Shaping a nanobody against a DksA C4-type domain

A tryptophan on one of the target's strands lies beneath a cluster of nanobody side chains, with arginines on a helix close by. The target is a DksA C4-type domain-containing protein from an unclassified Thalassotalea, and the binder is a 122-residue nanobody. All structures and binding outcomes described here come from computational prediction, not from measurement.

Target sequence: MIDNKDLLEQFRRFIWQNKTANAIELSIETVDWNGSEPRLKYQVVKILPHDANEQQVEAAMQDLCANSNYFATCALCKKPELAGKMYDEYLCQRCAKSQ

Starting nanobody: QVQLVESGGGSVQPGESLRLSCQASGRSISTFIMAWYRQAPGKQRELVARIAPTGLISYGDSAWGRFTISRDNTRNTVYLQMTSLNVEDTAVYYCNGELRSASPFEEDEEYWGRGTQVTVSS

Co-folded model of the target and the binder:
Amino acid sequence: MIDNKDLLEQFRRFIWQNKTANAIELSIETVDWNGSEPRLKYQVVKILPHDANEQQVEAAMQDLCANSNYFATCALCKKPELAGKMYDEYLCQRCAKSQ
Amino acid sequence: QVQLVESGGGSVQPGESLRLSCQASGRSISTFIMAWYRQAPGKQRELVARIAPTGLISYGDSAWGRFTISRDNTRNTVYLQMTSLNVEDTAVYYCNGELRSASPFEEDEEYWGRGTQVTVSS
Repeated sequence: MIDNKDLLEQFRRFIWQNKTANAIELSIETVDWNGSEPRLKYQVVKILPHDANEQQVEAAMQDLCANSNYFATCALCKKPELAGKMYDEYLCQRCAKSQ
Repeated sequence: QVQLVESGGGSVQPGESLRLSCQASGRSISTFIMAWYRQAPGKQRELVARIAPTGLISYGDSAWGRFTISRDNTRNTVYLQMTSLNVEDTAVYYCNGELRSASPFEEDEEYWGRGTQVTVSS
């Protein structure tokens, strides 16, 4: 069972930043299905001022972790996953196949 | 297989800088997520910084504003530039490489170096 206070720690590995002269861009990993073969992509999902402090960046990442369009936790194995790797709202592909 | 070898560790005084290097061999790191972790005595290993194949970066809490990760795919090397070091940065620093699969049915690959000691003391 995943501890609620670990939510950001569970999904931080999928969140990335790029600091430019004008902004901090937050990106997430997504899975793009092209019919038969998935591909990992990086998509910018949030833009912060270039001078955002650590607390502001952390809060933005926490908001992203709560977005079920991006991330999910398998109800059976409790493993954090990208939404694009899920079978449905509740199960990852591996657990769905074992049912 | 991938072997990762860290170098550049040593003893420094507070306020000084160090640059760590991680030389990879066996395979190109161009498609790997590369990272630095550290572990101080009696503490859990923690992320310092992570860099994607695209150059996107994710920093751990301890590195914000002071440390810079970079990669040179042509030399198959990853760097950690550390500035404004303090005694709390004393730890063994580990290089890590991860190859993530887009497929939910395949496992990711992960490789670790043996670590290099960084000691900050007056």

Residues are numbered sequentially along each chain, without an antibody numbering scheme. Initially, the binder's CDR1 and CDR2 gather around target Trp16 and Tyr42, while CDR3 stretches from target Arg13 to the helix bearing Gln93, Arg94 and Lys97. Each round mutates the parent, the best binder so far.

Round 1. Against the target, the L56F+F105L variant is predicted to perform worse than the parent. In CDR2, Phe56 keeps target Trp16 and Tyr42 but trades Asn18 for Ser27, and neighbouring hydrogen bonds to the target backbone disappear. In CDR3, the smaller Leu105 retains target Gln93 but loses Lys97. Neither mutation is kept.

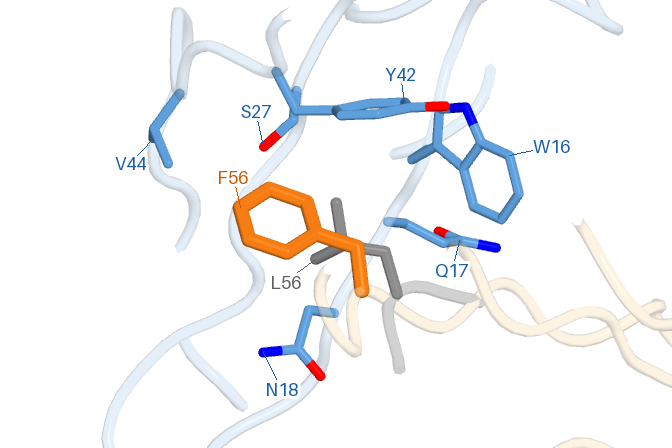
L56F beside target Trp16, Asn18, Ser27 and Tyr42, with the old side chain gray, the new one orange and the target blue. Dashes in these pictures mark polar contacts in a single prediction; the description keeps to bonds found in a majority of the models.

Round 2. R50L+A102Y yields a binder expected to grip the target less firmly, and the parent stands. Leu50 in CDR2 still meets target Arg13 and Trp16. In CDR3, Ala102 nestles against target Pro38, Arg39 and Leu40, whereas tyrosine reaches only Leu40, which suggests a space too tight for a ring.

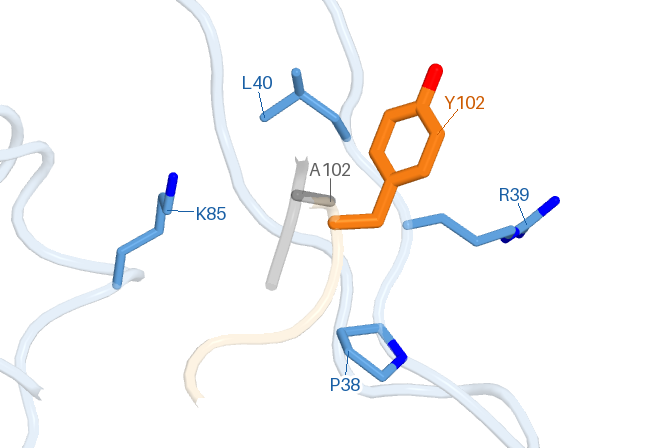
A102Y near target Pro38, Arg39 and Leu40.

Round 3. For T54F+R100L, the prediction is a probable impairment. Phe54 in CDR2 loses the threonine's contact with target Tyr42. Leu100 in CDR3 can reproduce neither the arginine's salt bridge to target Glu29 nor its hydrogen bond to the Arg13 backbone. Neither new residue holds a steady contact, the binder shifts, and both are discarded.

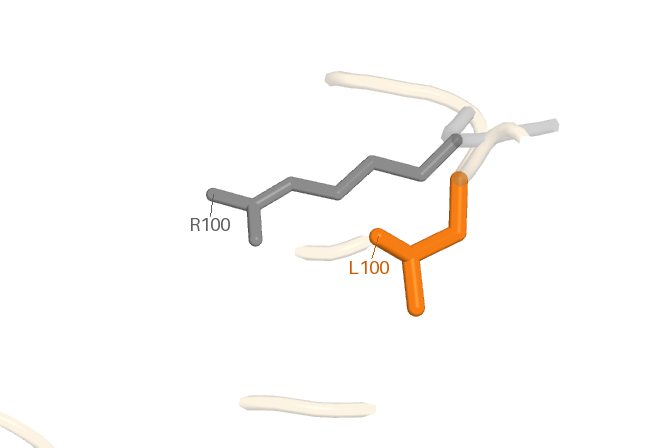
R100L, with the old binder laid onto the new pose and no target residue near enough to draw.

Round 4. In silico, I57V+P104V should lower affinity, so the parent is retained. CDR2 Ile57 forms a backbone hydrogen bond with target Gln17, while valine merely grazes that strand. Replacing CDR3 Pro104 sacrifices target Trp33 and Lys85, leaving Gln93; the proline's rigid ring may help shape the loop.

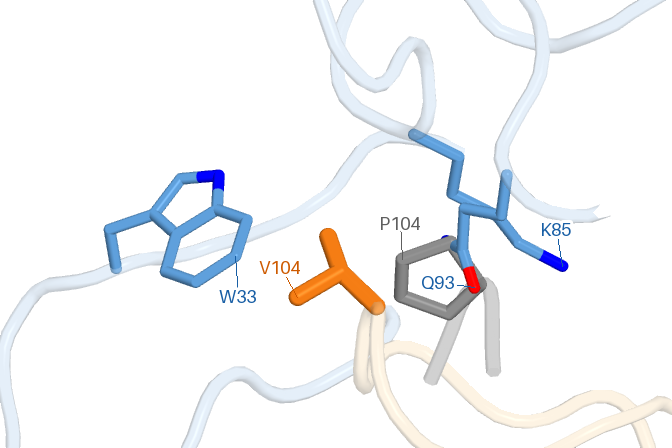
P104V with target Trp33, Lys85 and Gln93.

Round 5. The I51L+A52F variant is modelled as a poorer binder and is dropped. CDR2 position 51 loses its marginal contact with target Trp16. Phe52 meets target Trp16 and Tyr42 as alanine does, but binder Ile33 and Leu56 both lose Trp16, so the ring may be displacing its neighbours.

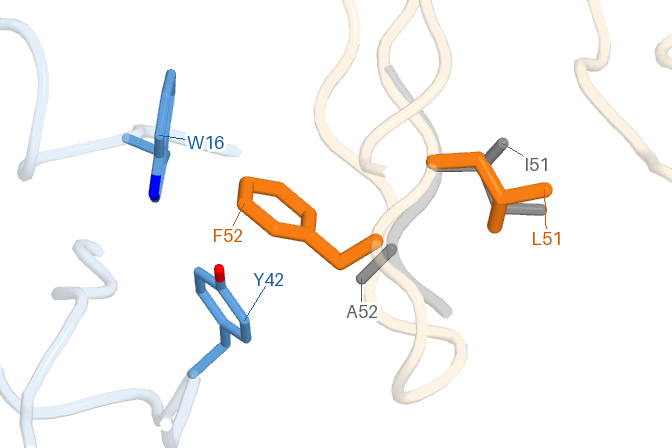
I51L+A52F at target Trp16 and Tyr42, with the old binder laid onto the new pose.

Round 6. S58D+E98D yields a firmer predicted grip and becomes the parent. CDR2 Asp58 stays against target Trp16, moves the serine's backbone hydrogen bond from Ile15 to Gln17, and takes over the salt bridge to Arg12 from binder Asp61. CDR3 Asp98 preserves the salt bridge to target Arg13. Short acidic side chains plausibly suit this basic helix, although the two contributions cannot be separated.

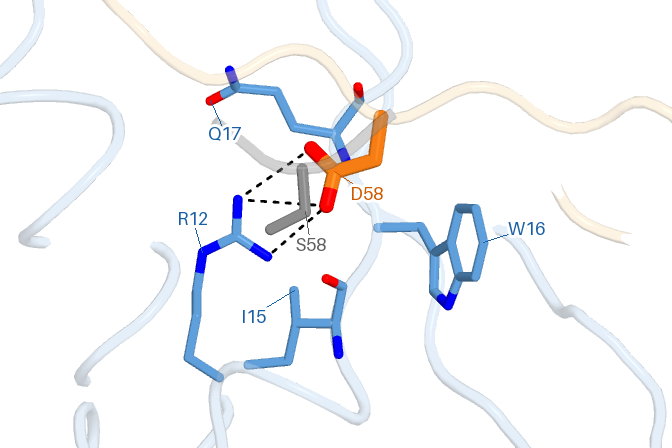
S58D among target Arg12, Ile15, Trp16 and Gln17.

Round 7. For A52W+R100Y, the model indicates a large impairment, and the pair is rejected. No reliable binding arrangement emerges, so new contacts cannot be read. Tryptophan may crowd the site that Ala52 fills against target Trp16 and Tyr42, but the simultaneous removal of binder Arg100 prevents assigning blame.

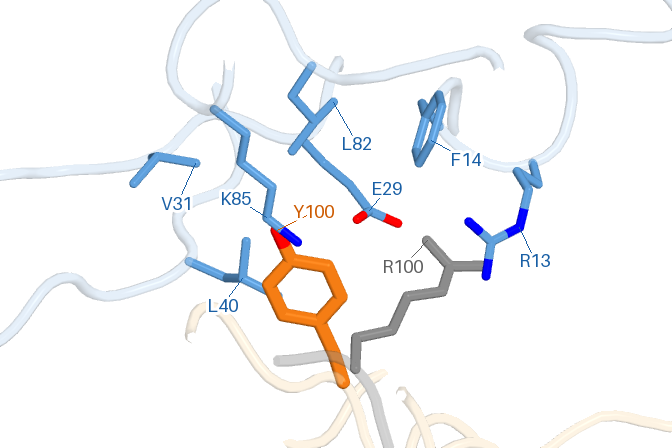
R100Y near target Arg13, Phe14, Glu29 and Leu40, with the variant laid onto the earlier design's pose.

Round 8. In silico, L56Q+D58T should sharply lower affinity, and neither is kept. Polar Gln56 retains target Tyr42 but loses Trp16 and Asn18. Thr58 still hydrogen-bonds to the target's Gln17 backbone but has no charge to pair with Arg12. A hydrophobic contact and a salt bridge thus vanish together.

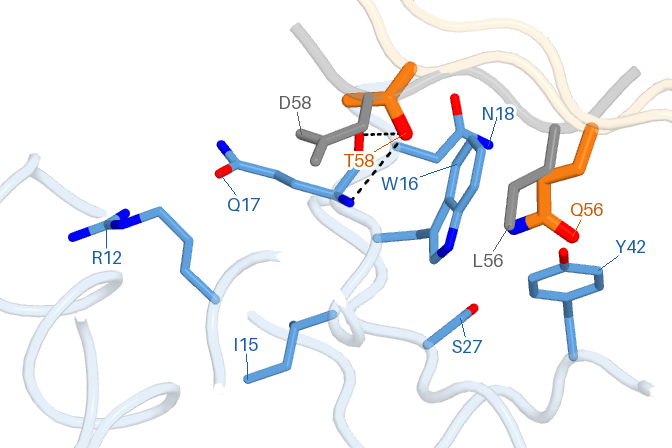
L56Q+D58T facing target Arg12, Trp16, Gln17 and Tyr42.

Round 9. The I33L+R100V variant is predicted to perform worse, leaving the parent in place. Leucine maintains CDR1's contact with target Trp16. Val100 touches only target Leu40, giving up Arg13 and the Glu29 salt bridge, which makes this short, nonpolar side chain the likelier cause.

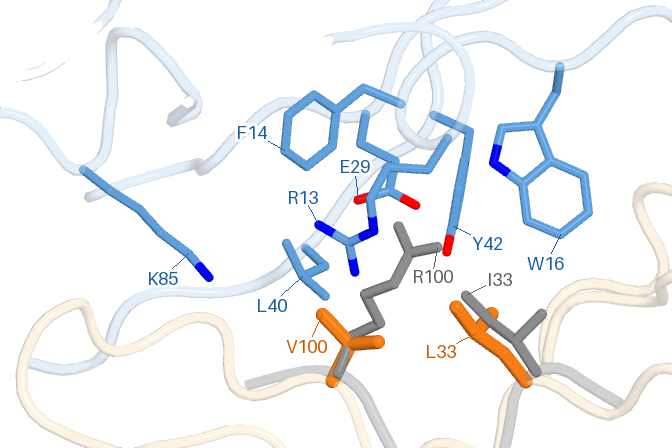
I33L+R100V with target Arg13, Trp16, Glu29 and Leu40.

Round 10. I57T+F105D yields a binder expected to grip about as firmly as the parent, and is not adopted. Position 57 only brushes the target with either residue. Asp105 exchanges the ring's contacts with target Gln93 and Lys97, and a backbone hydrogen bond to Arg94, for a Lys97 salt bridge that may compensate.

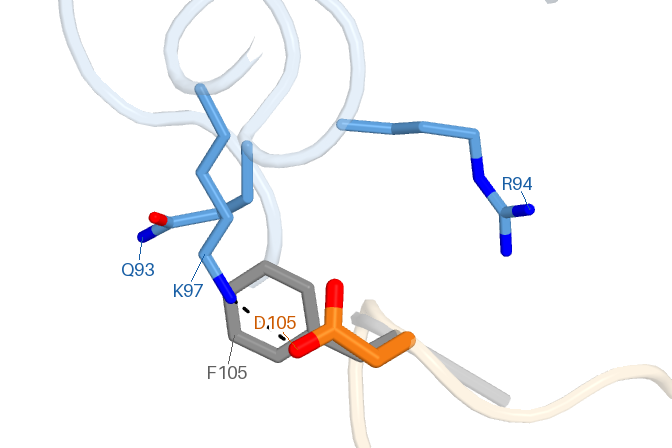
F105D beside target Gln93, Arg94 and Lys97.

Round 11. I33T+R100Y is a probable improvement in the model and becomes the parent. Thr33 keeps target Trp16. Tyr100 forfeits the salt bridge to target Glu29 but lies against Arg13, Phe14, Leu40, Leu82 and Lys85, hydrogen-bonding to Glu81 and the Leu82 backbone. A ring with a polar tip appears well matched to this pocket, which points to A52W as the problem in round 7.

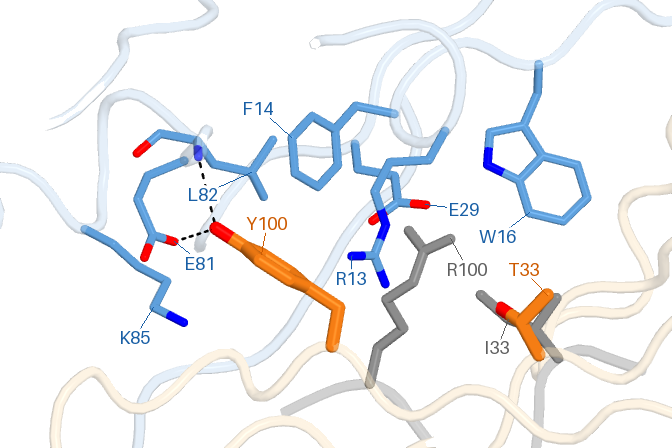
I33T+R100Y with target Arg13, Phe14, Trp16, Glu81, Leu82 and Lys85.

Round 12. In silico, T33G+Y100F should greatly lower affinity, and both are discarded. Gly33 loses target Trp16. Phe100, lacking the hydroxyl, loses the hydrogen bonds to target Glu81 and Leu82 and rests against Glu29 and Leu40 instead. The hydroxyl probably anchors the ring, though the glycine may share the cost.

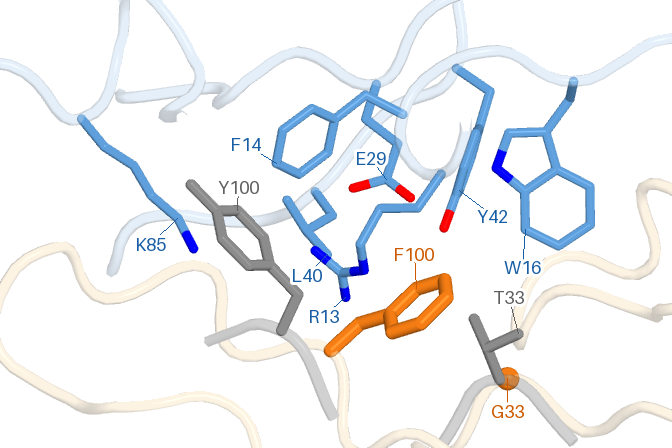
T33G+Y100F near target Trp16, Glu29 and Leu40.

Round 13. The I57T+S103Y variant is predicted to outperform the parent and replaces it. CDR3 Ser103 scarcely reaches the target, whereas tyrosine lies against Pro38 and hydrogen-bonds to Glu37. Thr57 remains peripheral, so the tyrosine's added reach is the more plausible source of the gain.

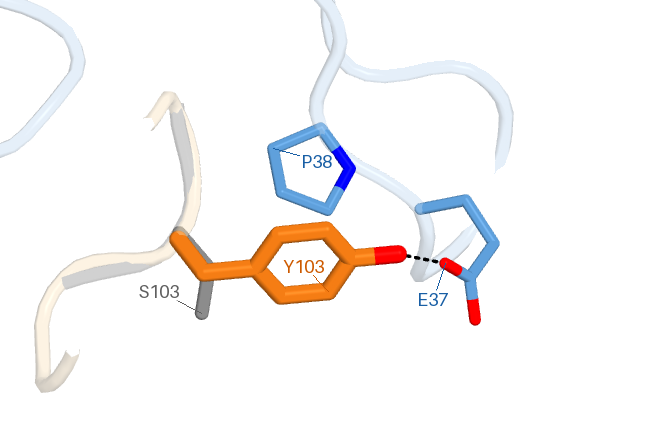
S103Y beside target Glu37 and Pro38.

Round 14. L56M+S101K yields a weaker predicted grip and is set aside. Met56 retains target Trp16 and Tyr42, and CDR3 Lys101 retains the backbone hydrogen bond to target Lys85. Binder Asp108 loses its salt bridge to target Arg13, but the mutated residues' own contacts do not explain the decline.

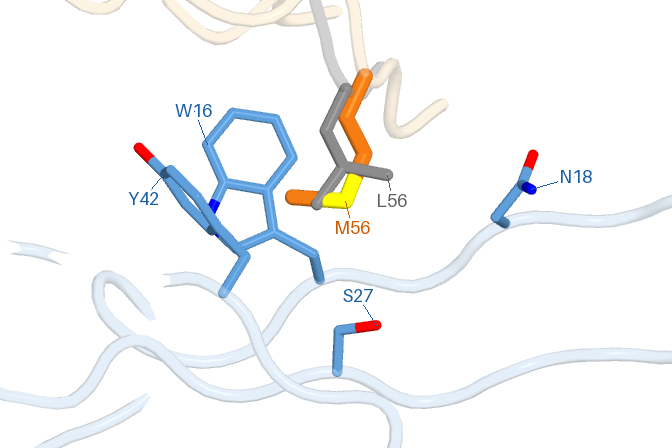
L56M with target Trp16, Asn18, Ser27 and Tyr42.

Round 15. For L56F+F105Q, the computed outcome is a probable impairment, so the parent stays. Phe56 holds target Trp16 but loses Tyr42. Gln105 touches target Arg94 and Lys97, yet loses Gln93 and the backbone hydrogen bond to Arg94, and unlike aspartate it offers no compensating charge.

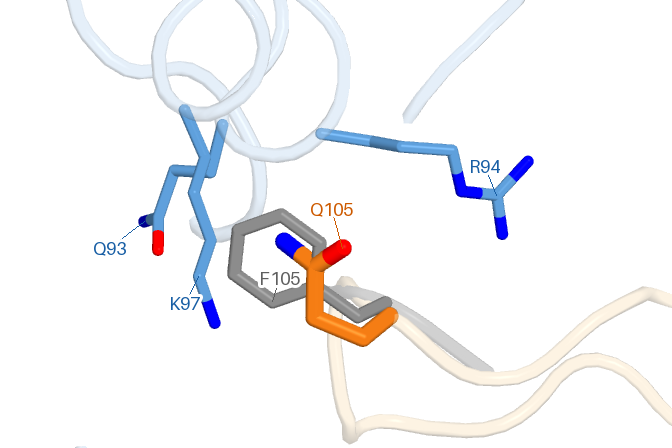
F105Q against target Gln93, Arg94 and Lys97.

Round 16. In silico, D58G+A102G should severely lower affinity, and it is rejected. The model cannot place this variant with confidence. The glycines remove the carboxylate paired with target Arg12 and the methyl group against Pro38, Arg39 and Leu40, and may also loosen both loops.

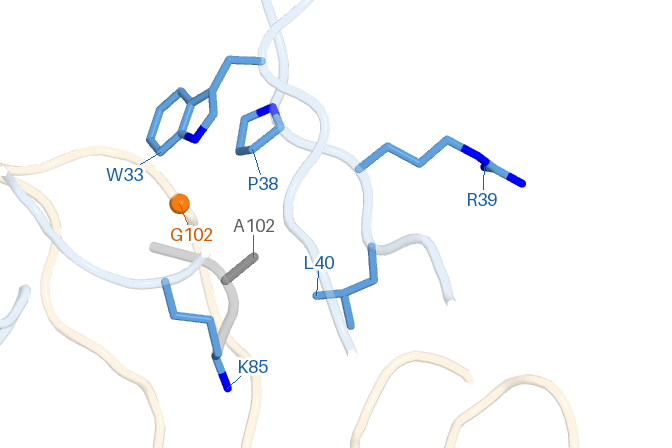
A102G near target Pro38, Arg39 and Leu40.

Round 17. The A102Y+Y103H variant is predicted to perform far worse and is dropped. Tyr102 loses target Arg39, while the shorter His103 keeps Pro38 but loses the Glu37 hydrogen bond. Binder Tyr100, Pro104 and Phe105 also shed contacts, consistent with bulk at position 102 disturbing the loop.

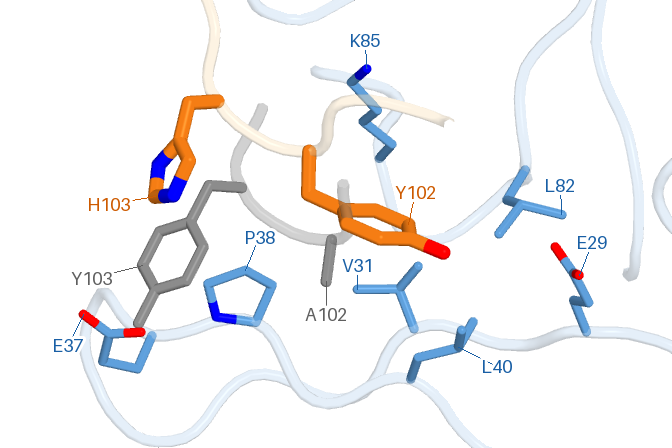
A102Y+Y103H with target Glu37, Pro38 and Leu40.

Round 18. D58E+L99Y yields essentially the same predicted grip, and the parent is retained. Glu58 reproduces the salt bridge to target Arg12 and the contacts with Trp16 and Gln17, suggesting that charge matters more here than length. CDR3 position 99 only skims target Arg13, whether leucine or tyrosine.

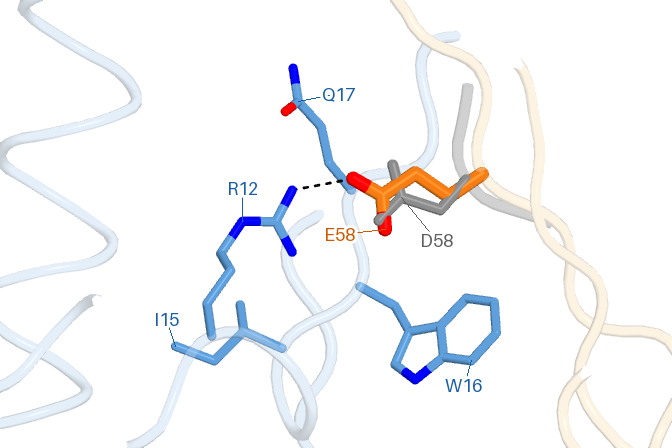
D58E among target Arg12, Trp16 and Gln17.

Round 19. For D58R+Y100S, the prediction is a large impairment, with no dependable model of the complex, and neither is kept. Arginine would bring a like charge to target Arg12, and serine is too small to fill the pocket between target Phe14, Leu40 and Leu82. Either could account for the loss.

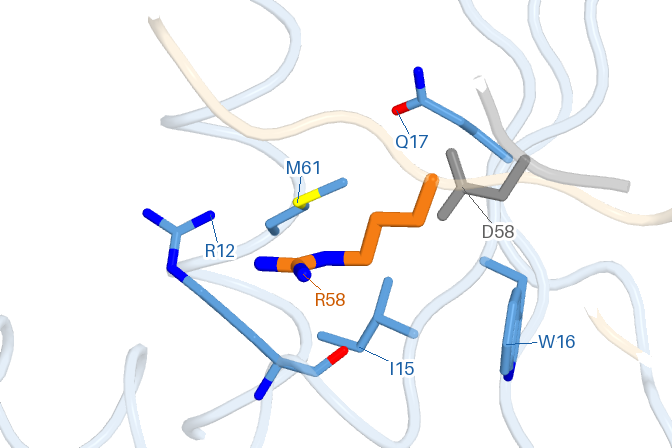
D58R near target Arg12, Trp16 and Gln17.

The best design overall is the round 13 variant, carrying I33T+I57T+S58D+E98D+R100Y+S103Y. It is predicted to bind far better than the starting nanobody, with a confidently modelled interface.

Final nanobody: QVQLVESGGGSVQPGESLRLSCQASGRSISTFTMAWYRQAPGKQRELVARIAPTGLTDYGDSAWGRFTISRDNTRNTVYLQMTSLNVEDTAVYYCNGDLYSAYPFEEDEEYWGRGTQVTVSS

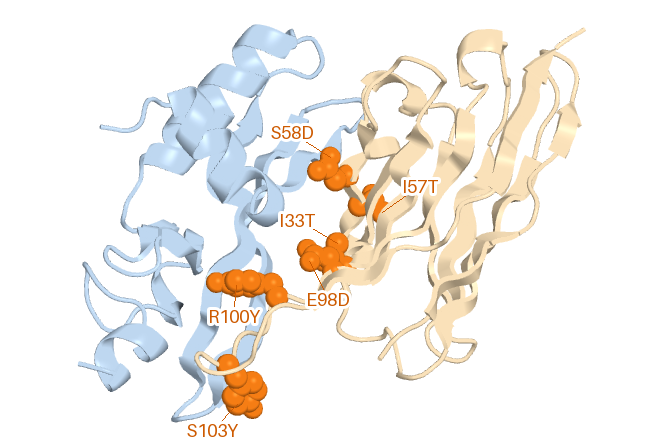
The final complex, with the target pale blue, the binder pale orange and the side chains that differ from the start as orange spheres.

Because mutations come in pairs, preferences at single positions remain inferences. Around target Trp16 and Tyr42, the predictions favor modestly sized binder residues: threonine at 33 and 54, alanine at 52 and leucine at 56, with Arg50 hydrogen-bonding to the nearby target backbone. They favor acidic partners for the target's basic residues, with binder Asp58 or Glu58 facing Arg12, Asp98 and Asp108 facing Arg13, and Glu107 facing Arg94.

In CDR3, they favor Tyr100 bonded to target Glu81 and Leu82, a small Ala102 against target Leu40, Tyr103 reaching target Glu37, and Pro104 against target Trp33. Binder position 105 appears to accept phenylalanine or aspartate near target Lys97, while positions 57 and 99 make little contact. The predictions argue against aromatic bulk at binder positions 52, 54, 56 and 102, glycine at contact positions, loss of the negative charge at 58, and any replacement of Tyr100 that sacrifices its ring or hydroxyl.